Designing a nanobody against a bacterial DUF2442 protein

The target is a bacterial protein containing a DUF2442 domain, and the sequence used may be just one domain of it.

Target sequence: MIEIISAKQISEYKIEIIFNDKTKGIVDLKNTIFTDSRNIFKELKDPNKFKKFKIEFDTLSWENGLDLAPEFLYDLLVNSDKSIKIK

Starting nanobody, 120 residues: QVQLQESGGGLVQAGGSLRLSCAASGSTFSIRYMGWYRQAPGKEREFVAGISSSGRTNYADSVKGRFTISRDNDTVYLQMNSLKPEDTAVYYCAARVLLPDRPPLSSRYWGQGTQVTVSS

Predicted starting complex, target first:
Amino acid sequence: MIEIISAKQISEYKIEIIFNDKTKGIVDLKNTIFTDSRNIFKELKDPNKFKKFKIEFDTLSWENGLDLAPEFLYDLLVNSDKSIKIK
Amino acid sequence: QVQLQESGGGLVQAGGSLRLSCAASGSTFSIRYMGWYRQAPGKEREFVAGISSSGRTNYADSVKGRFTISRDNDTVYLQMNSLKPEDTAVYYCAARVLLPDRPPLSSRYWGQGTQVTVSS
Repeated sequence: MIEIISAKQISEYKIEIIFNDKTKGIVDLKNTIFTDSRNIFKELKDPNKFKKFKIEFDTLSWENGLDLAPEFLYDLLVNSDKSIKIK
Repeated sequence: QVQLQESGGGLVQAGGSLRLSCAASGSTFSIRYMGWYRQAPGKEREFVAGISSSGRTNYADSVKGRFTISRDNDTVYLQMNSLKPEDTAVYYCAARVLLPDRPPLSSRYWGQGTQVTVSS
């Protein structure tokens, strides 16, 4: 089961994530936030709200109630071809 | 879609033990994480222990070595040993559920809470 171990903001809408299988990389969430029509995503277009994320319940979560599944974030990273395995 | 029912709270003397249980019902197949939080009067709710669907456990520093979280099917347990008066709180069961949407969202469910009181 895929789980998020660490998450660190690198730049606006980009977060470096380490997963429990030692996969590490930068996930770009700009398209995720800006193209979804649901209000919970629209609120995070404000970078001051976006930066207030945390890891909770093994998910990437925000104060407005948005949780992004680790499976989704893993697929985004792997499909970007910018991930590495760490030891 | 998920209901959580806690049990096992009560009054116990310092140094004693309690075992909390939380049974999940409803659409439990989508549960990815279960855990325990606690809230003492006048304080913020704080994380105690969590367990993922893969069995990975996680503990607050204040309870490490004294508390053990475990899971059997859709029931999560918290074994609390060497209890101290500062462990007095309402203990809440919590679950994270994976939603089927794209991008996938999670939803969080909470139990009603069970009181644990540790007397000195």

The site spans helical residues such as Phe41, Glu71 and Phe72, strand residues such as Glu56 and Thr59, and loop residues including Met1, Glu3, Arg38, Phe57, Asp58 and Leu66 to Ala69. Numbering is sequential along each chain, without an antibody scheme. All structures and binding effects here are computed, not measured. Each round alters the current lead, initially the starting nanobody, which has no reliably predicted pose.

What does A95I do in CDR3? The binder's Ala95 has no dependable contacts to begin with. Predicted affinity is about the same, and the larger hydrophobic side chain leaves the pose unresolved.

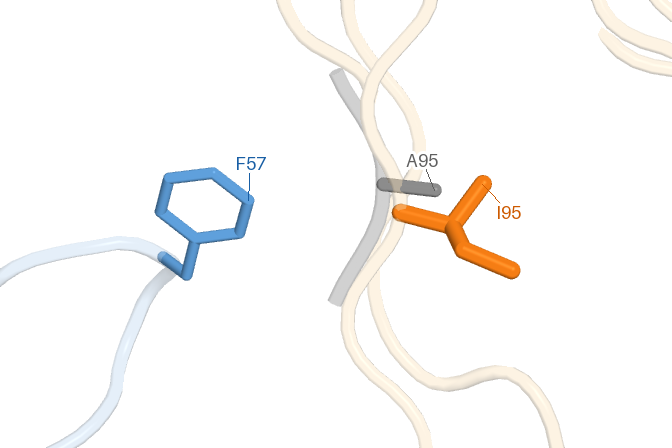
A95I near the target's Phe57, with the old side chain gray, the new one orange and target residues blue, as in all close-ups. The close-ups each come from a single predicted structure, whose polar contacts are dashed; the discussion ignores those that don't recur across predictions.

What about L105E, in the same loop? The binder's Leu105 also lacks a known partner. Computed binding is essentially unchanged, and the added negative charge yields no trustworthy pose.

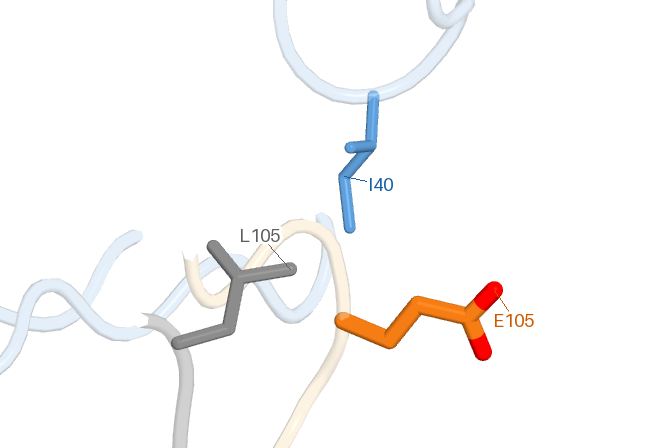
L105E near the target's Ile40, with the old binder laid onto the new pose.

How does S53D fare in CDR2? No contacts can be assigned to the binder's Ser53. The substitution is about level by the score, and the nanobody's placement stays uncertain.

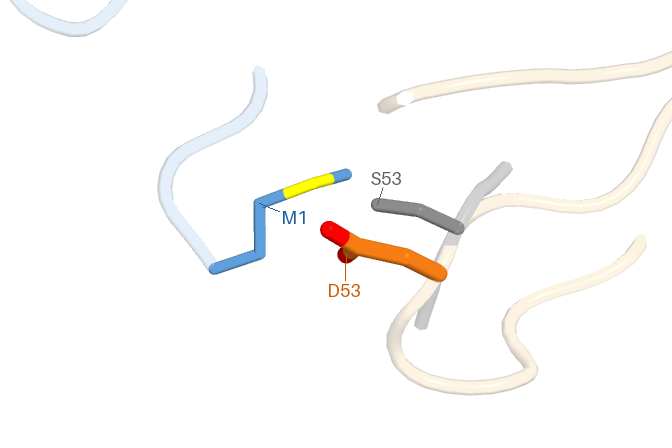
S53D near the target's Met1.

What happens with A95Y? The binder's Ala95 is still without an established contact. The modelled interface is no better or worse. Tyrosine only grazes the target's Phe57, probably too little to matter.

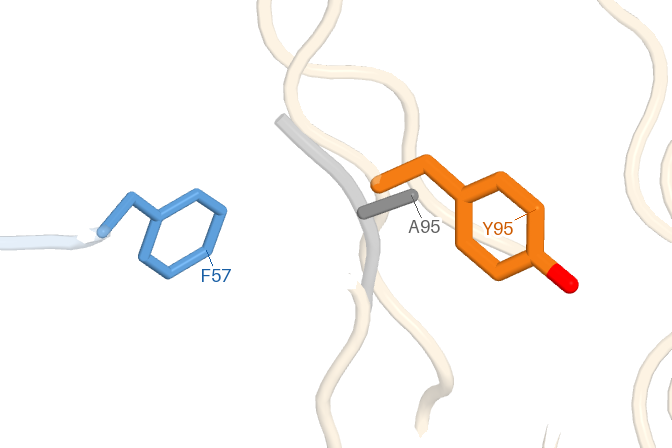
A95Y with the target's Phe57.

What follows from S106L in CDR3? The binder's Ser106 has no defined partner. Predicted affinity holds steady, so the starting design remains the current lead. Leucine rests against the target's Thr59, Asp67 and Ala69 and forms a backbone-to-backbone hydrogen bond with Asp67, but these contacts bring no evident benefit.

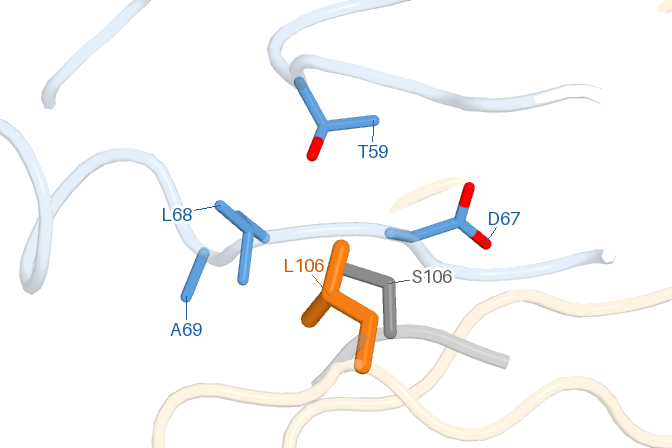
S106L with the target's Thr59, Asp67, Leu68 and Ala69.

And S106T, replacing the same unplaced serine? The modelled interface improves, and this becomes the current lead. Threonine makes the backbone bond to the target's Asp67, adds another hydrogen bond to it and touches Ala69. It may help by combining a hydroxyl, which leucine lacks, with a branched shape that favors an extended backbone more than serine does.

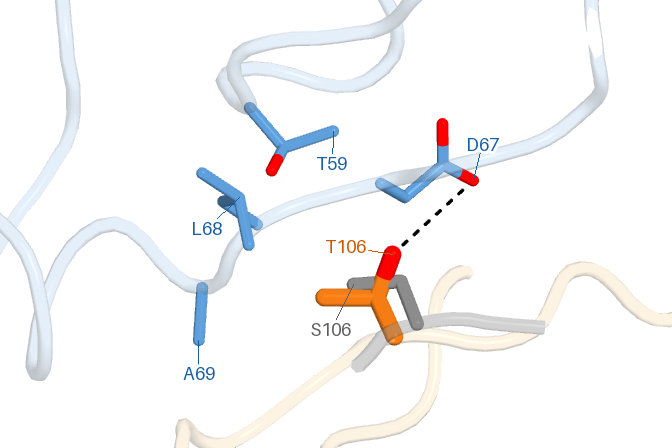
S106T with the target's Thr59, Asp67, Leu68 and Ala69.

How does P103D+L105M+T106S compare? In CDR3, Pro103 lies against the target's Phe41 and Phe72, Leu105 against Phe41, and Thr106 against Ala69 while bonding to Asp67. Computed binding goes up, and all three substitutions are kept.

Asp103 forms a salt bridge with the target's Arg38, while the binder's Asp101 and Arg102 lose their bonds to it. Met105 reaches the target's Arg38, Phe41 and Leu66. The restored Ser106 keeps the backbone bond and the Ala69 contact but drops the extra hydrogen bond. The binder's Leu98 also gains contact with the target's Glu71, and Pro104 with Phe41. The loop plausibly fits better around Arg38 and Phe41, though no single substitution can be credited.

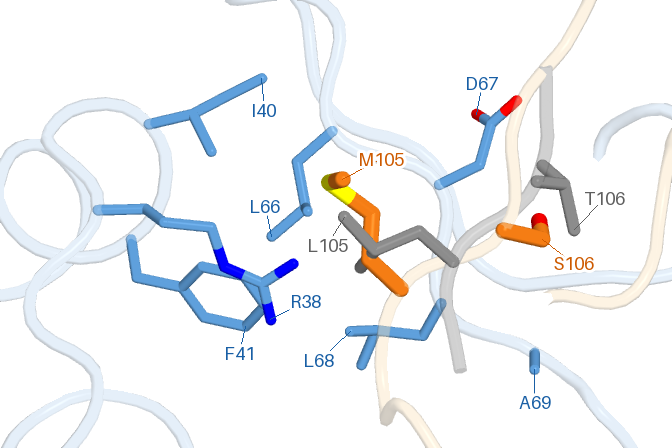
L105M+T106S with target residues including Arg38, Phe41, Leu66, Asp67 and Ala69.

What is the effect of R102L? The binder's Arg102, in CDR3, only brushes the target's Phe72. The substitution is predicted to weaken binding and is dropped. Leucine meets the target's Glu71, Phe72 and Asp75, so the likely cost is putting a nonpolar group beside two acids while removing a positive charge.

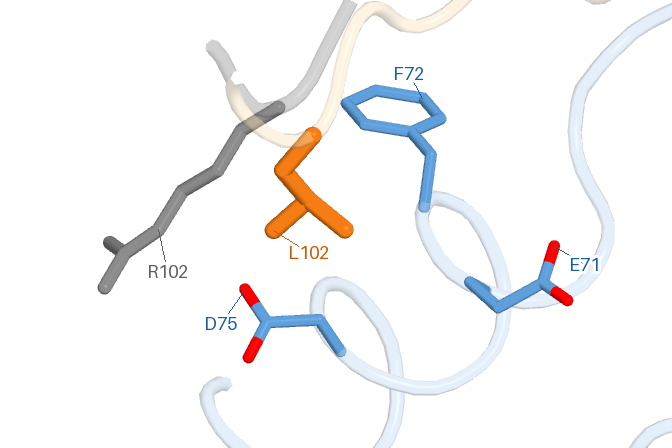
R102L with the target's Glu71, Phe72 and Asp75.

Does the hydroxyl removed by Y33F matter? The binder's Tyr33, in CDR1, sits against the target's Phe57 and Asp58. Predicted affinity is higher without it, giving a new current lead. Phenylalanine keeps both contacts, and the binder gains others: Ser53 with the target's Met1, Ser106 with Asp67 and Trp110 with Phe57. The ring may settle more easily without a polar group to accommodate.

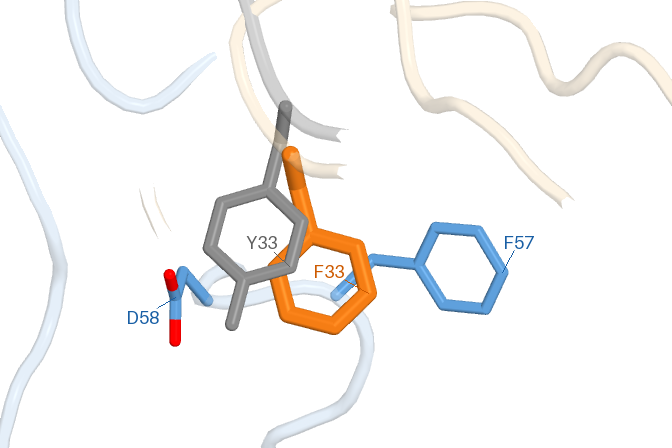
Y33F with the target's Phe57 and Asp58.

How does R102L behave in this background? The binder's Arg102 now has no consistent target contact. The variant is inferior by the score and is not kept. Leucine again lies against the target's Glu71, Phe72 and Asp75, which suggests the same mismatch. Extra contacts need not be favorable ones.

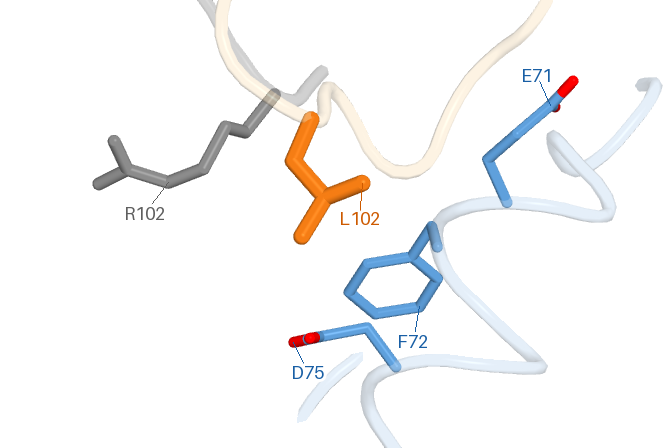
R102L with the target's Glu71, Phe72 and Asp75.

What comes of S54R in CDR2? The binder's Ser54 hydrogen-bonds to the target's Glu3. Computed binding goes down sharply, and the serine stays. Arginine lies against the target's Met1 instead of pairing with Glu3, and the binder loses the packing of Ser53 on Met1 and Ser106 on Asp67. The long side chain probably cannot reproduce serine's short-range bond.

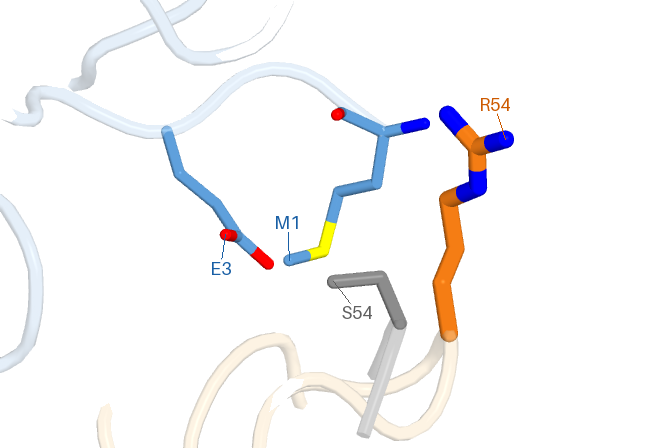
S54R with the target's Met1 and Glu3.

How does F33W+S52R+L98I perform across the three CDRs? The binder's Phe33 touches the target's Phe57 and Asp58, Ser52 hydrogen-bonds to Glu3, and Leu98 touches Glu71. The modelled interface deteriorates greatly, and the set is discarded.

Trp33 keeps only Phe57, Ile98 keeps Glu71, and Arg52 forms salt bridges with Glu3 and Asp58. However, the binder loses Ser53's contact with Met1, Ser54's bond to Glu3 and Arg56's bridge to Asp58. Added bulk may disrupt CDR2, but the blame cannot be assigned to one substitution.

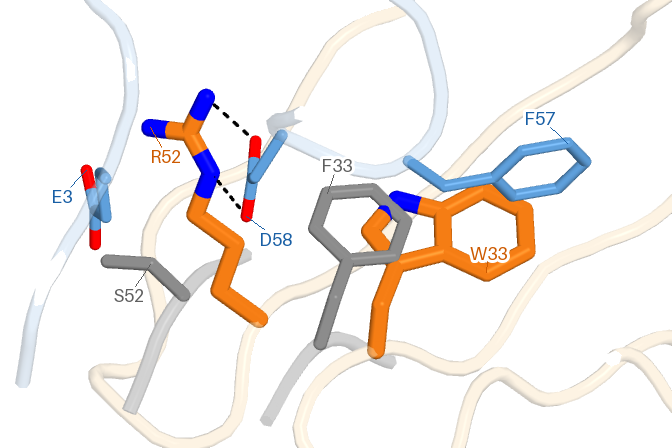
S52R+F33W with the target's Glu3, Phe57 and Asp58.

What about F33I+P104L+S106R? The binder's Phe33 lies against the target's Phe57 and Asp58. Pro104 touches Phe41 and Phe72 and pairs its backbone with Ala69, while Ser106 touches Asp67 and Ala69 and pairs its backbone with Asp67. Predicted affinity is far lower, so none is carried forward. No reliable pose remains. Disturbing an aromatic contact and both backbone-pairing positions together could explain this, although their separate effects are unknown.

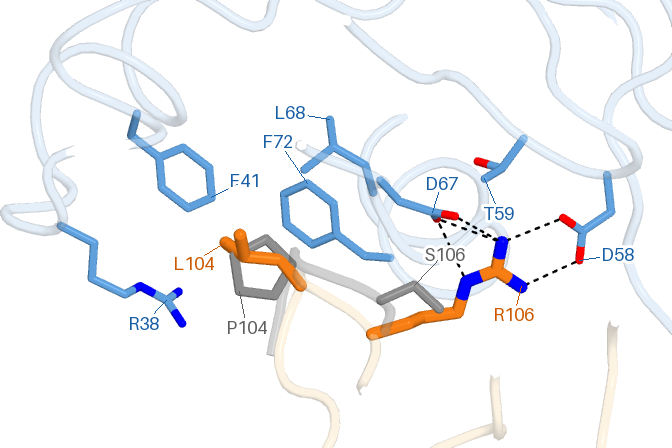
P104L+S106R with target residues including Arg38, Phe41, Thr59, Asp67 and Phe72.

What does S53P do? The binder's Ser53 now rests on the target's Met1. The substitution is predicted to strengthen binding and joins the current lead. Proline touches both Met1 and Glu3 of the target, and its ring may stiffen CDR2 in a suitable shape. Aspartate here was tested only before a pose had emerged, so the two are hard to compare.

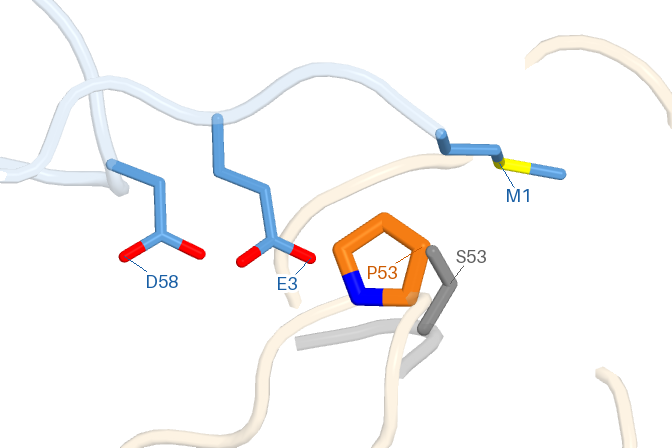
S53P with the target's Met1, Glu3 and Asp58.

Where does R108V lead? The binder's Arg108, in CDR3, forms salt bridges with the target's Glu56 and Asp67, hydrogen-bonds to Ser61 and lies against Phe57 and Asp67. Computed binding goes down, so arginine is retained. Valine keeps only Phe57, which the binder's Ala94 no longer touches. A short, uncharged side chain presumably cannot replace that polar network.

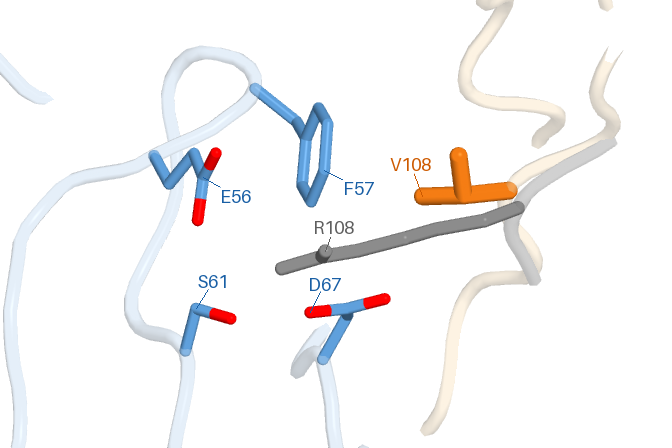
R108V with the target's Glu56, Phe57, Ser61 and Asp67.

How does M105R turn out? The binder's Met105 nestles against the target's Arg38, Phe41 and Leu66. The variant is far inferior by the score and is set aside. Arginine keeps those neighbors and adds Ile40, but brings its positive charge close to Arg38. The binder's Arg96 gains a salt bridge with the target's Glu71, while Arg108 loses its packing against Asp67. Repulsion in a largely hydrophobic patch probably outweighs the gain.

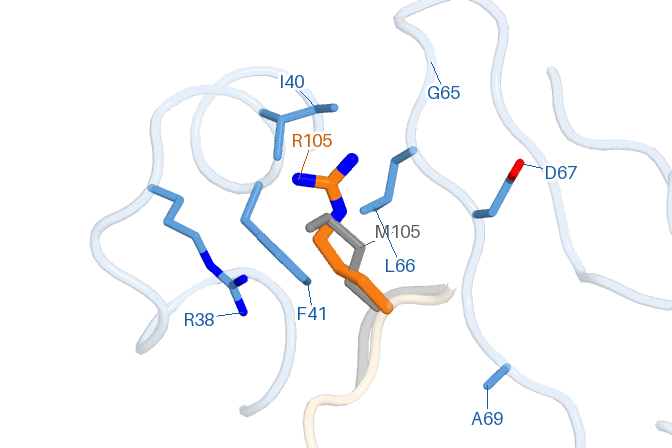
M105R with target residues including Arg38, Ile40, Phe41 and Leu66.

The best design overall carries Y33F+S53P+P103D+L105M, with position 106 back to serine. It is far superior to the start by the score, and its interface is confidently predicted.

Final sequence: QVQLQESGGGLVQAGGSLRLSCAASGSTFSIRFMGWYRQAPGKEREFVAGISPSGRTNYADSVKGRFTISRDNDTVYLQMNSLKPEDTAVYYCAARVLLPDRDPMSSRYWGQGTQVTVSS

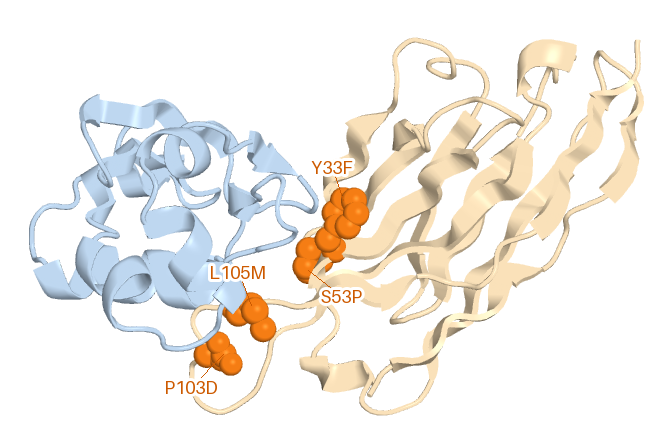
The final complex, with the target pale blue, the binder pale orange and side chains that differ from the start as orange spheres.

What does this target want from a binder? The predictions favor a CDR3 that pairs its backbone with the target's Ala69 and Asp67, through Pro104 and a small residue at 106. The favored loop offers an acid at 103 to the target's Arg38, an uncharged, flexible side chain at 105 to Phe41 and Leu66, and arginine at 108 to Glu56 and Asp67.

The target's Phe57 is surrounded by the binder's Phe33, Tyr37, Ala94, Arg96, Arg108 and Trp110, with phenylalanine preferred over tyrosine at 33. Near the target's Met1 and Glu3, the models favor proline at 53 and a small hydrogen-bonding residue at 54, alongside Ser52 and Arg56. The target's Glu71 meets the binder's Arg32 and Leu98.

The predictions argue against arginine at binder positions 54 and 105, leucine at 102 and valine at 108. More tentatively, they discourage enlarging 33 and 52 together, or replacing Phe33, Pro104 and Ser106 at once.